Client: The site on TRAF-interacting protein with FHA domain-containing protein B mixes greasy side chains and exposed backbone on strands with charged loops nearby. How does a small helical binder cover the grease while satisfying the polar groups?

Target sequence: MEKPLTVLRVSLYHPTLGPSAFANVPPRLQHDTSPLLLGRGQDAHLQLQLPRLSRRHLSLEPYLEKGSALLAFCLKALSRKGCVWVNGLTLRYLEQVPLSTVNRVSFSGIQMLVRVEEGTSLEAFVCYFHVSPSPLIYRPEAEETDEWEGISQGQPPPGSG

Starting minibinder: QDPFFPVFLRHMREVLQALEAGNIREAIRLFRLARRTFGDNHPEFRRIFREFRRLFREFRRSQ

Consultant: At the start, binder F4, T37 and F38 cover a patch around target L89, V97 and P98. All structures and binding outcomes here are predictions, and experiments could disagree.

Client: Do the binder swaps R10K and E26M do anything to binding? R10, in helix 1, hydrogen-bonds to the target's T90 backbone, lies against its R92 and forms a salt bridge with its E95. E26, in helix 2, has no steady contact.

Consultant: Yes, they greatly weaken predicted binding, and no reliable pose emerges. Lysine keeps the charge but may not reproduce arginine's spread of hydrogen bonds, though E26M could share the blame.

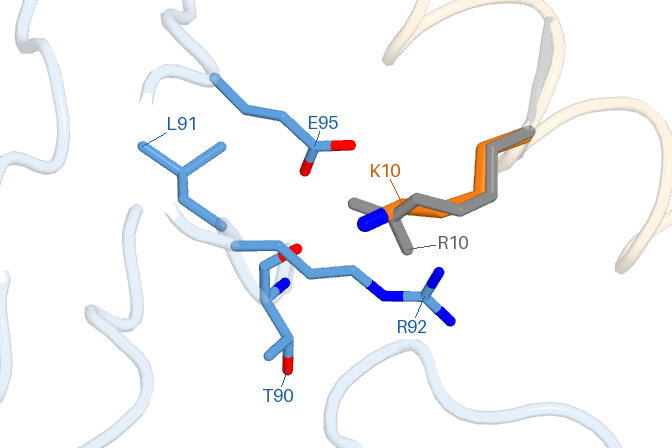
R10K, overlaid on the parent pose near target T90, R92 and E95, with the old side chain gray, the new orange and target residues blue. Throughout, dashed lines are the polar contacts of just the one model drawn; the text follows the consensus of the predictions, so the two can differ.

Client: Is the F4L, R10Y, E26F design worth synthesizing for tighter binding? F4, in helix 1, nestles against target Y63, C74, Q96, V97 and P98.

Consultant: No, it is predicted to bind far worse. Its placement is too uncertain to read contacts, but disturbing two well-connected residues is a plausible cause.

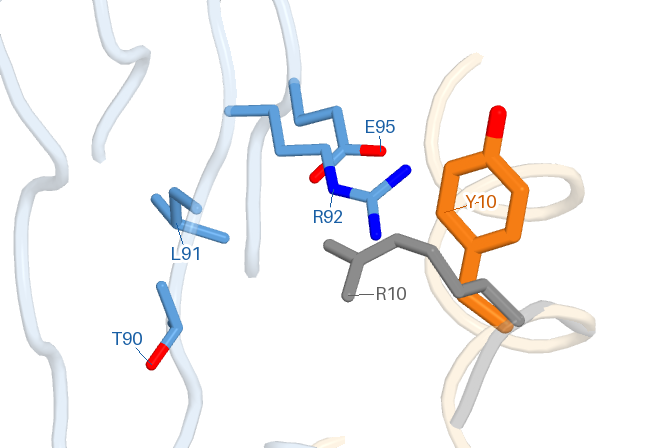
R10Y, overlaid on the parent pose near target T90, R92 and E95.

Client: Would F31Y and T37V, in helix 2, help or hurt? F31 has no regular partner, while T37 rests on target L89 and P98.

Consultant: They are predicted to help, and both enter the parent sequence. V37 meets target L89 and V97, and Y31 grazes target W148. Trading threonine's hydroxyl for a methyl probably suits the greasy patch, though neither swap is tested alone.

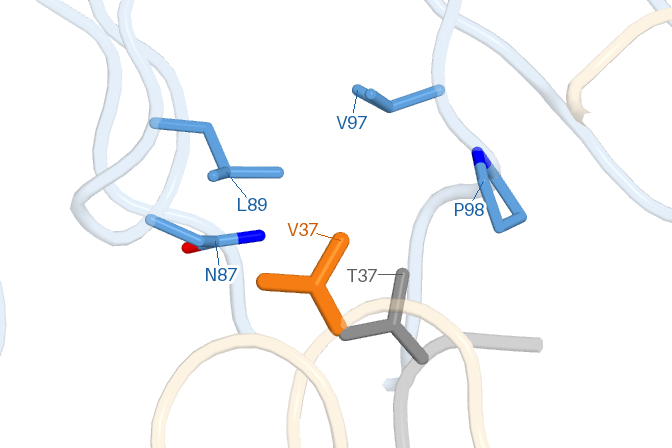
T37V beside target L89, V97 and P98.

Client: Tell me whether V7T with N41R improves affinity. V7, in helix 1, touches target E95 and V97; loop residue N41 has no steady contact.

Consultant: Yes, predicted affinity improves, making this the parent sequence. T7 hydrogen-bonds to the target's Q96 backbone, and R41 pairs with target E65. The binder shifts, adding a bond from its P3 backbone to target Q96 and a salt bridge from its E14 to target R92. These polar links may together explain the gain.

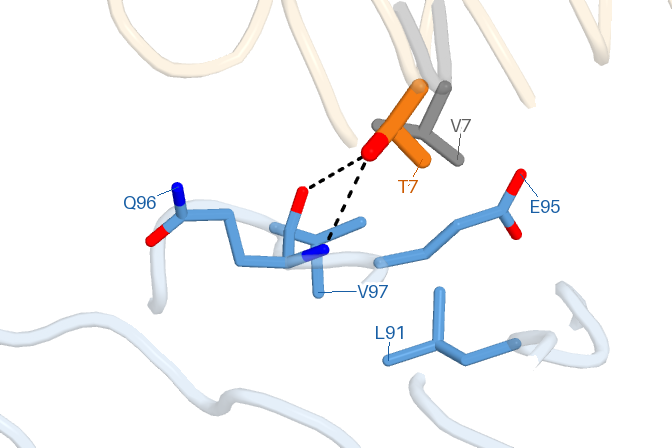
V7T beside target E95, Q96 and V97.

Client: Relative to that parent, would R25Y and R57T raise or lower binding? R25, in helix 2, brushes target D146; R57, in helix 3, holds nothing.

Consultant: Neither; predicted binding is about unchanged, so the parent stays. Neither replacement engages the target, which probably explains it.

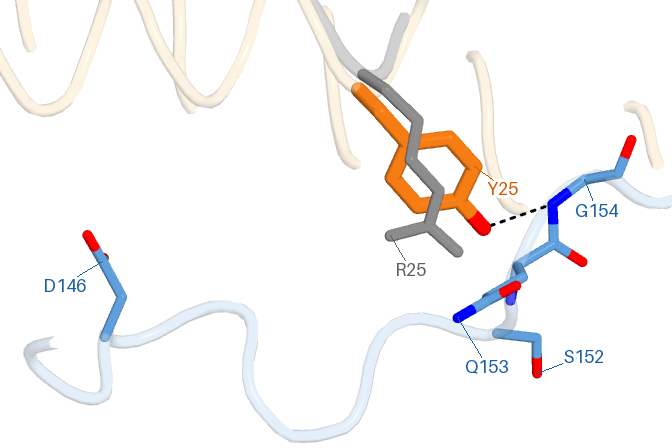
R25Y with target D146, S152 and Q153.

Client: Do R25A, R32I and R41Y improve binding? R32, in helix 2, bonds to the target's T145 backbone, and R41 has that bridge to target E65.

Consultant: No, predicted binding is much worse. In a shifted pose, A25 is free, I32 skims target T145 and W148, and Y41 lies on target Y63, E65 and P98. Losing two polar links at once may be the cost.

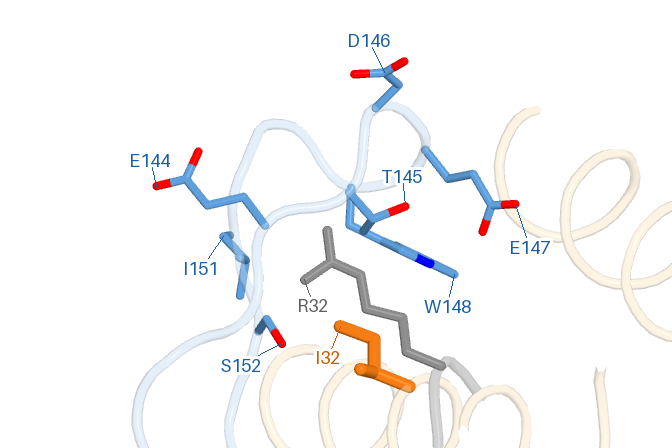
R32I near target T145 and W148.

Client: Do V37F and F56Y change binding at all? V37 sits against target N87, L89 and V97; F56, in helix 3, just reaches target W148.

Consultant: Yes, they weaken it in the model. F37 adds target V86 and Y56 settles on target W148, but the binder moves and its F38 loses target P98. The ring at 37 may be too bulky.

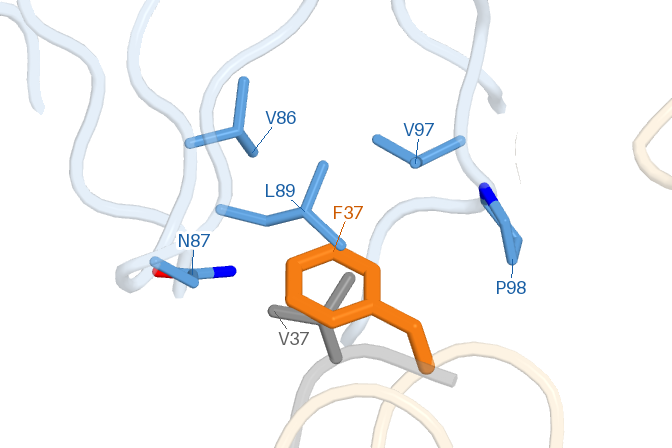
V37F among target V86, N87, L89 and V97.

Client: Is F38W with R41L worth making? F38, in helix 2, covers target L89, V97 and P98, while R41 pairs with target E65.

Consultant: Probably not; predicted binding looks unchanged. W38 keeps target V97 and P98, and L41 also meets that proline. The salt bridges to target E65 and R92 go, but binder R10 and H11 gain bonds to target T90 as the pose adjusts, perhaps compensating.

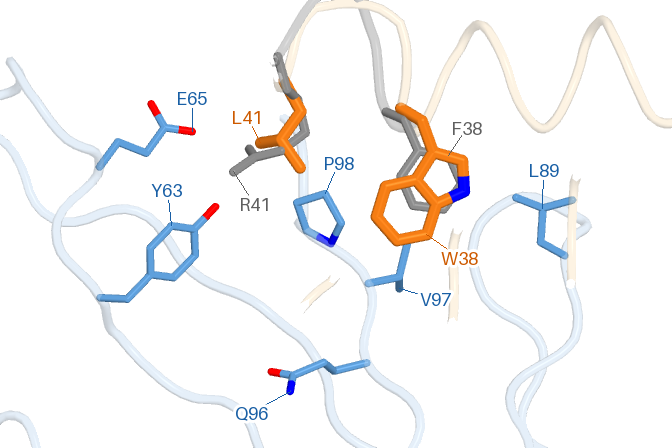
F38W and R41L near target E65, L89, V97 and P98.

Client: Would I28A and R53K help or hurt? I28, in helix 2, touches target I151, and R53, in helix 3, leans on target W148.

Consultant: Neither, really, by prediction. Both contacts vanish, suggesting that they contribute little in this parent.

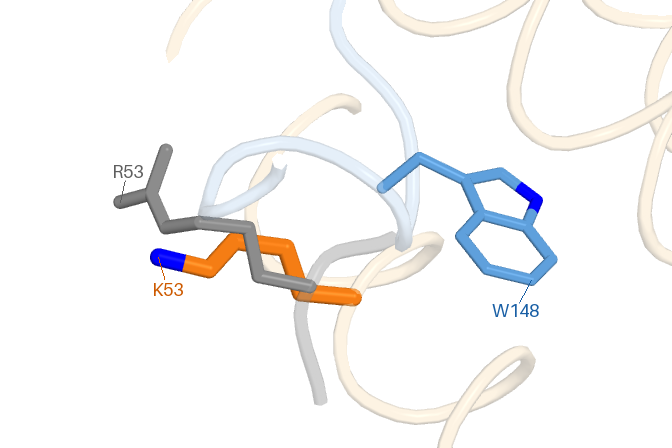
R53K beside target W148.

Client: Can you say whether L33F with R60S improves affinity? L33, in helix 2, rests on target G88; R60, in helix 3, grazes target I151 and S152.

Consultant: No, computed affinity is steady. F33 adds target L89, S60 brushes target I151, and a shift lets binder H11 bond to the target's T90 backbone. The added contacts bring no evident benefit.

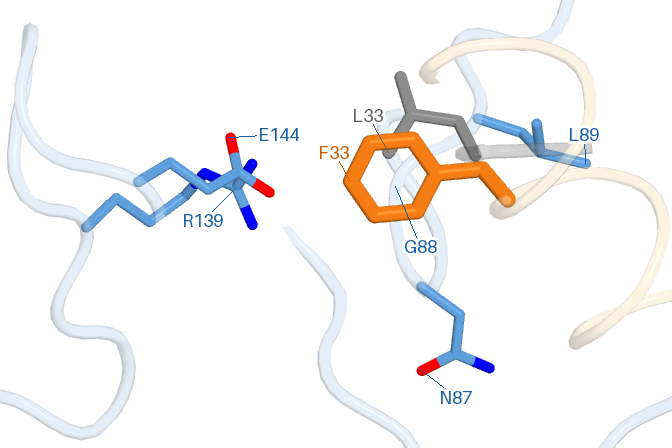
L33F beside target G88 and L89.

Client: Would F4Y, E14Q and R53K raise or lower binding against the parent? F4 sits by target Y63, E14 in helix 1 pairs with target R92, and R53 touches target W148.

Consultant: Lower it sharply, the prediction says. Y4 hydrogen-bonds to target Y63 and K53 still touches target W148, but Q14 loses the bridge. Since R53K is tolerated alongside I28A, suspicion falls on the lost charge pair or on a hydroxyl crowding a greasy site.

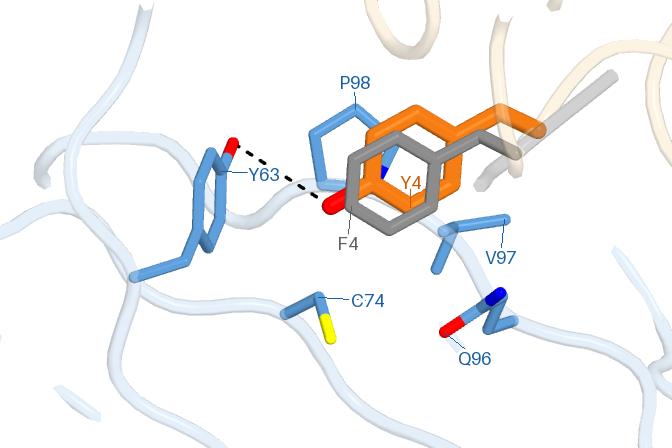
F4Y among target Y63, C74, V97 and P98.

Client: Does L33F improve binding when paired with R60E? Again, the old residues lie by target G88 and by target I151 and S152, respectively.

Consultant: No, it is predicted to be roughly neutral. F33 reaches target G88, L89 and G154, and E60 meets target W148. Position 60 seems tolerant even of charge reversal.

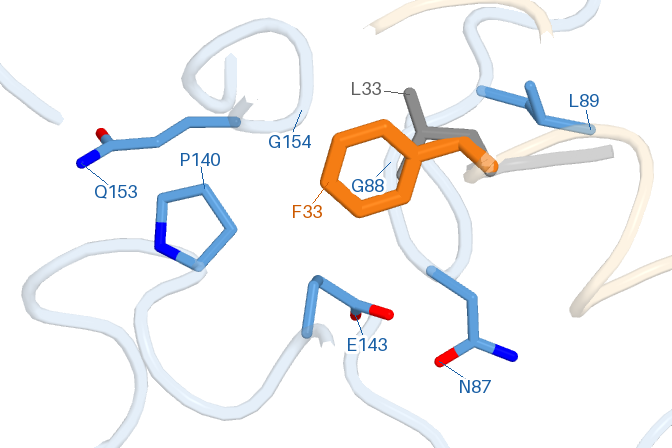
L33F with target G88, L89 and G154.

Client: Do R10E, R32A and R35Y affect binding? R10 holds target T90 and E95, R32 holds target T145, and R35, in helix 2, has no steady partner.

Consultant: Yes, they severely weaken modelled binding. Their contacts are only glancing: E10 with target E95, A32 with target T145 and E147, and Y35 with target P157. Losing the arginines' bonds and placing acid beside acid probably outweighs new hydrogen bonds from binder H11.

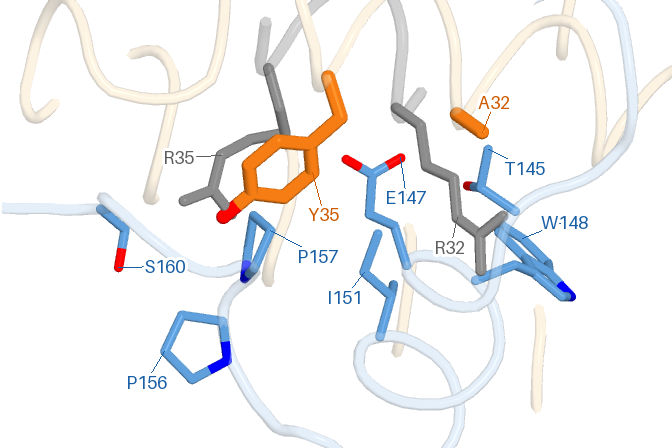
R32A and R35Y near target T145, E147 and P157.

Client: Is the F4I, E14N, R53T design worth synthesizing? It alters the residues facing target Y63, R92 and W148, respectively.

Consultant: No, it is expected to bind much worse. I4 loses target Q96, N14 and T53 disengage, and the binder's P3 backbone bond disappears. Positions 4 and 14 again change together, so the ring's contribution cannot be separated from the salt bridge's.

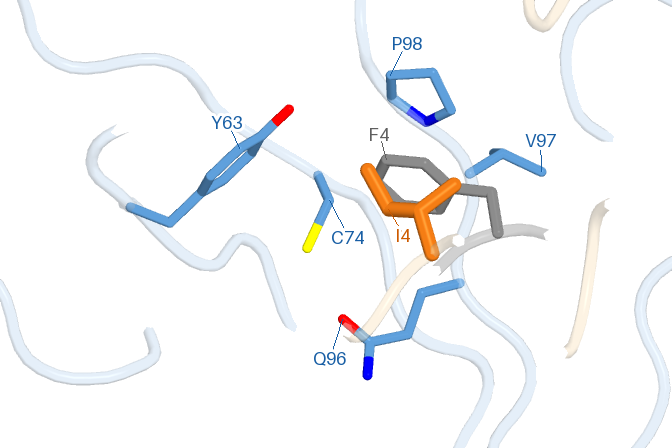
F4I among target Y63, C74, Q96 and P98.

Client: Would L33A, F52M and F56I help or hurt? L33 touches target G88; in helix 3, F52 has no stable contact and F56 skims target W148.

Consultant: Help, in the prediction, and all three join the parent sequence. A33 meets target G88 and L89, I56 rests on target W148, and M52 stays off the target. Binder R29 and H11 gain bonds to the backbones of target G88 and T90. Smaller side chains may allow closer seating, though the H11 bond also appears in neutral designs.

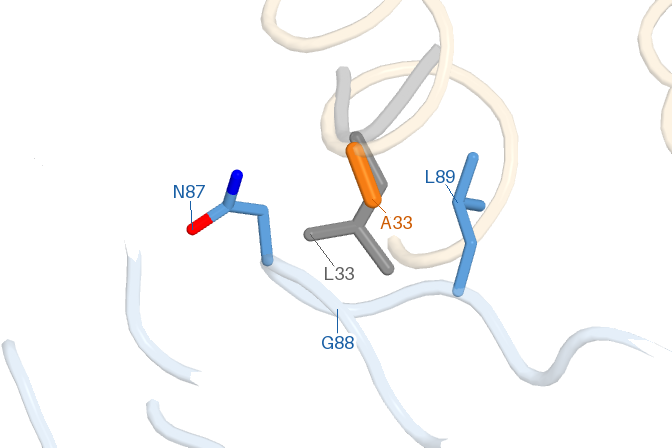
L33A beside target N87, G88 and L89.

Client: Tell me whether Y31F with R36E improves affinity. In helix 2, Y31 now lies on target W148, and R36 lacks a partner.

Consultant: No, predicted affinity holds steady, and the parent stays. F31 keeps that contact and E36 makes none, so the tyrosine hydroxyl looks dispensable.

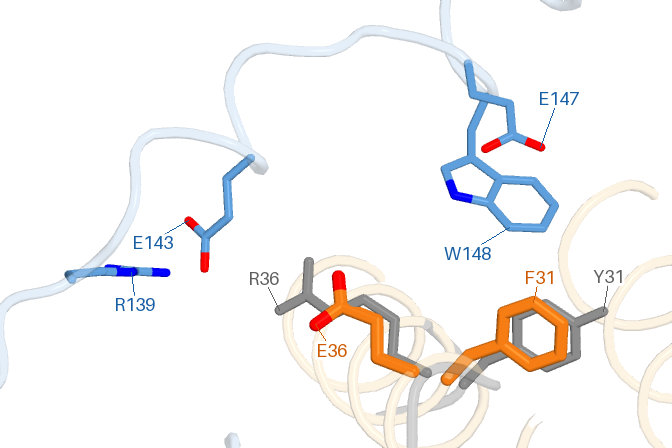
Y31F and R36E with target R139, E143, E147 and W148.

Client: Which design comes out best overall?

Consultant: The one carrying V7T, F31Y, L33A, T37V, N41R, F52M and F56I. It is predicted to bind far better than the start, with a confidently modelled interface.

Its sequence: QDPFFPTFLRHMREVLQALEAGNIREAIRLYRAARRVFGDRHPEFRRIFREMRRLIREFRRSQ

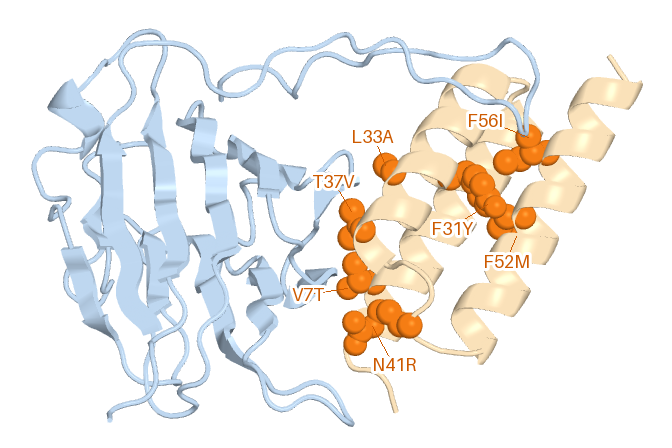
The final complex, with the target pale blue, the binder pale orange and side chains changed from the start as orange spheres.

Client: What does this target want from a binder?

Consultant: The predictions favor a fitted hydrophobic center, with binder F4, V37 and F38 over target Y63, L89, V97 and P98. Around it they favor matched polar groups: T7 for the target's Q96 backbone, R10 for its T90 and E95, E14 for its R92 and, less strictly, R41 for its E65. A small residue at 33 and isoleucine at 56, facing target W148, belong to a favorable combination, while positions 25, 28, 53, 57 and 60 look tolerant.

They argue against replacing F4, R10 or E14, removing R32, or putting a large ring at 37. Because the swaps come in groups, each single-position preference remains an inference.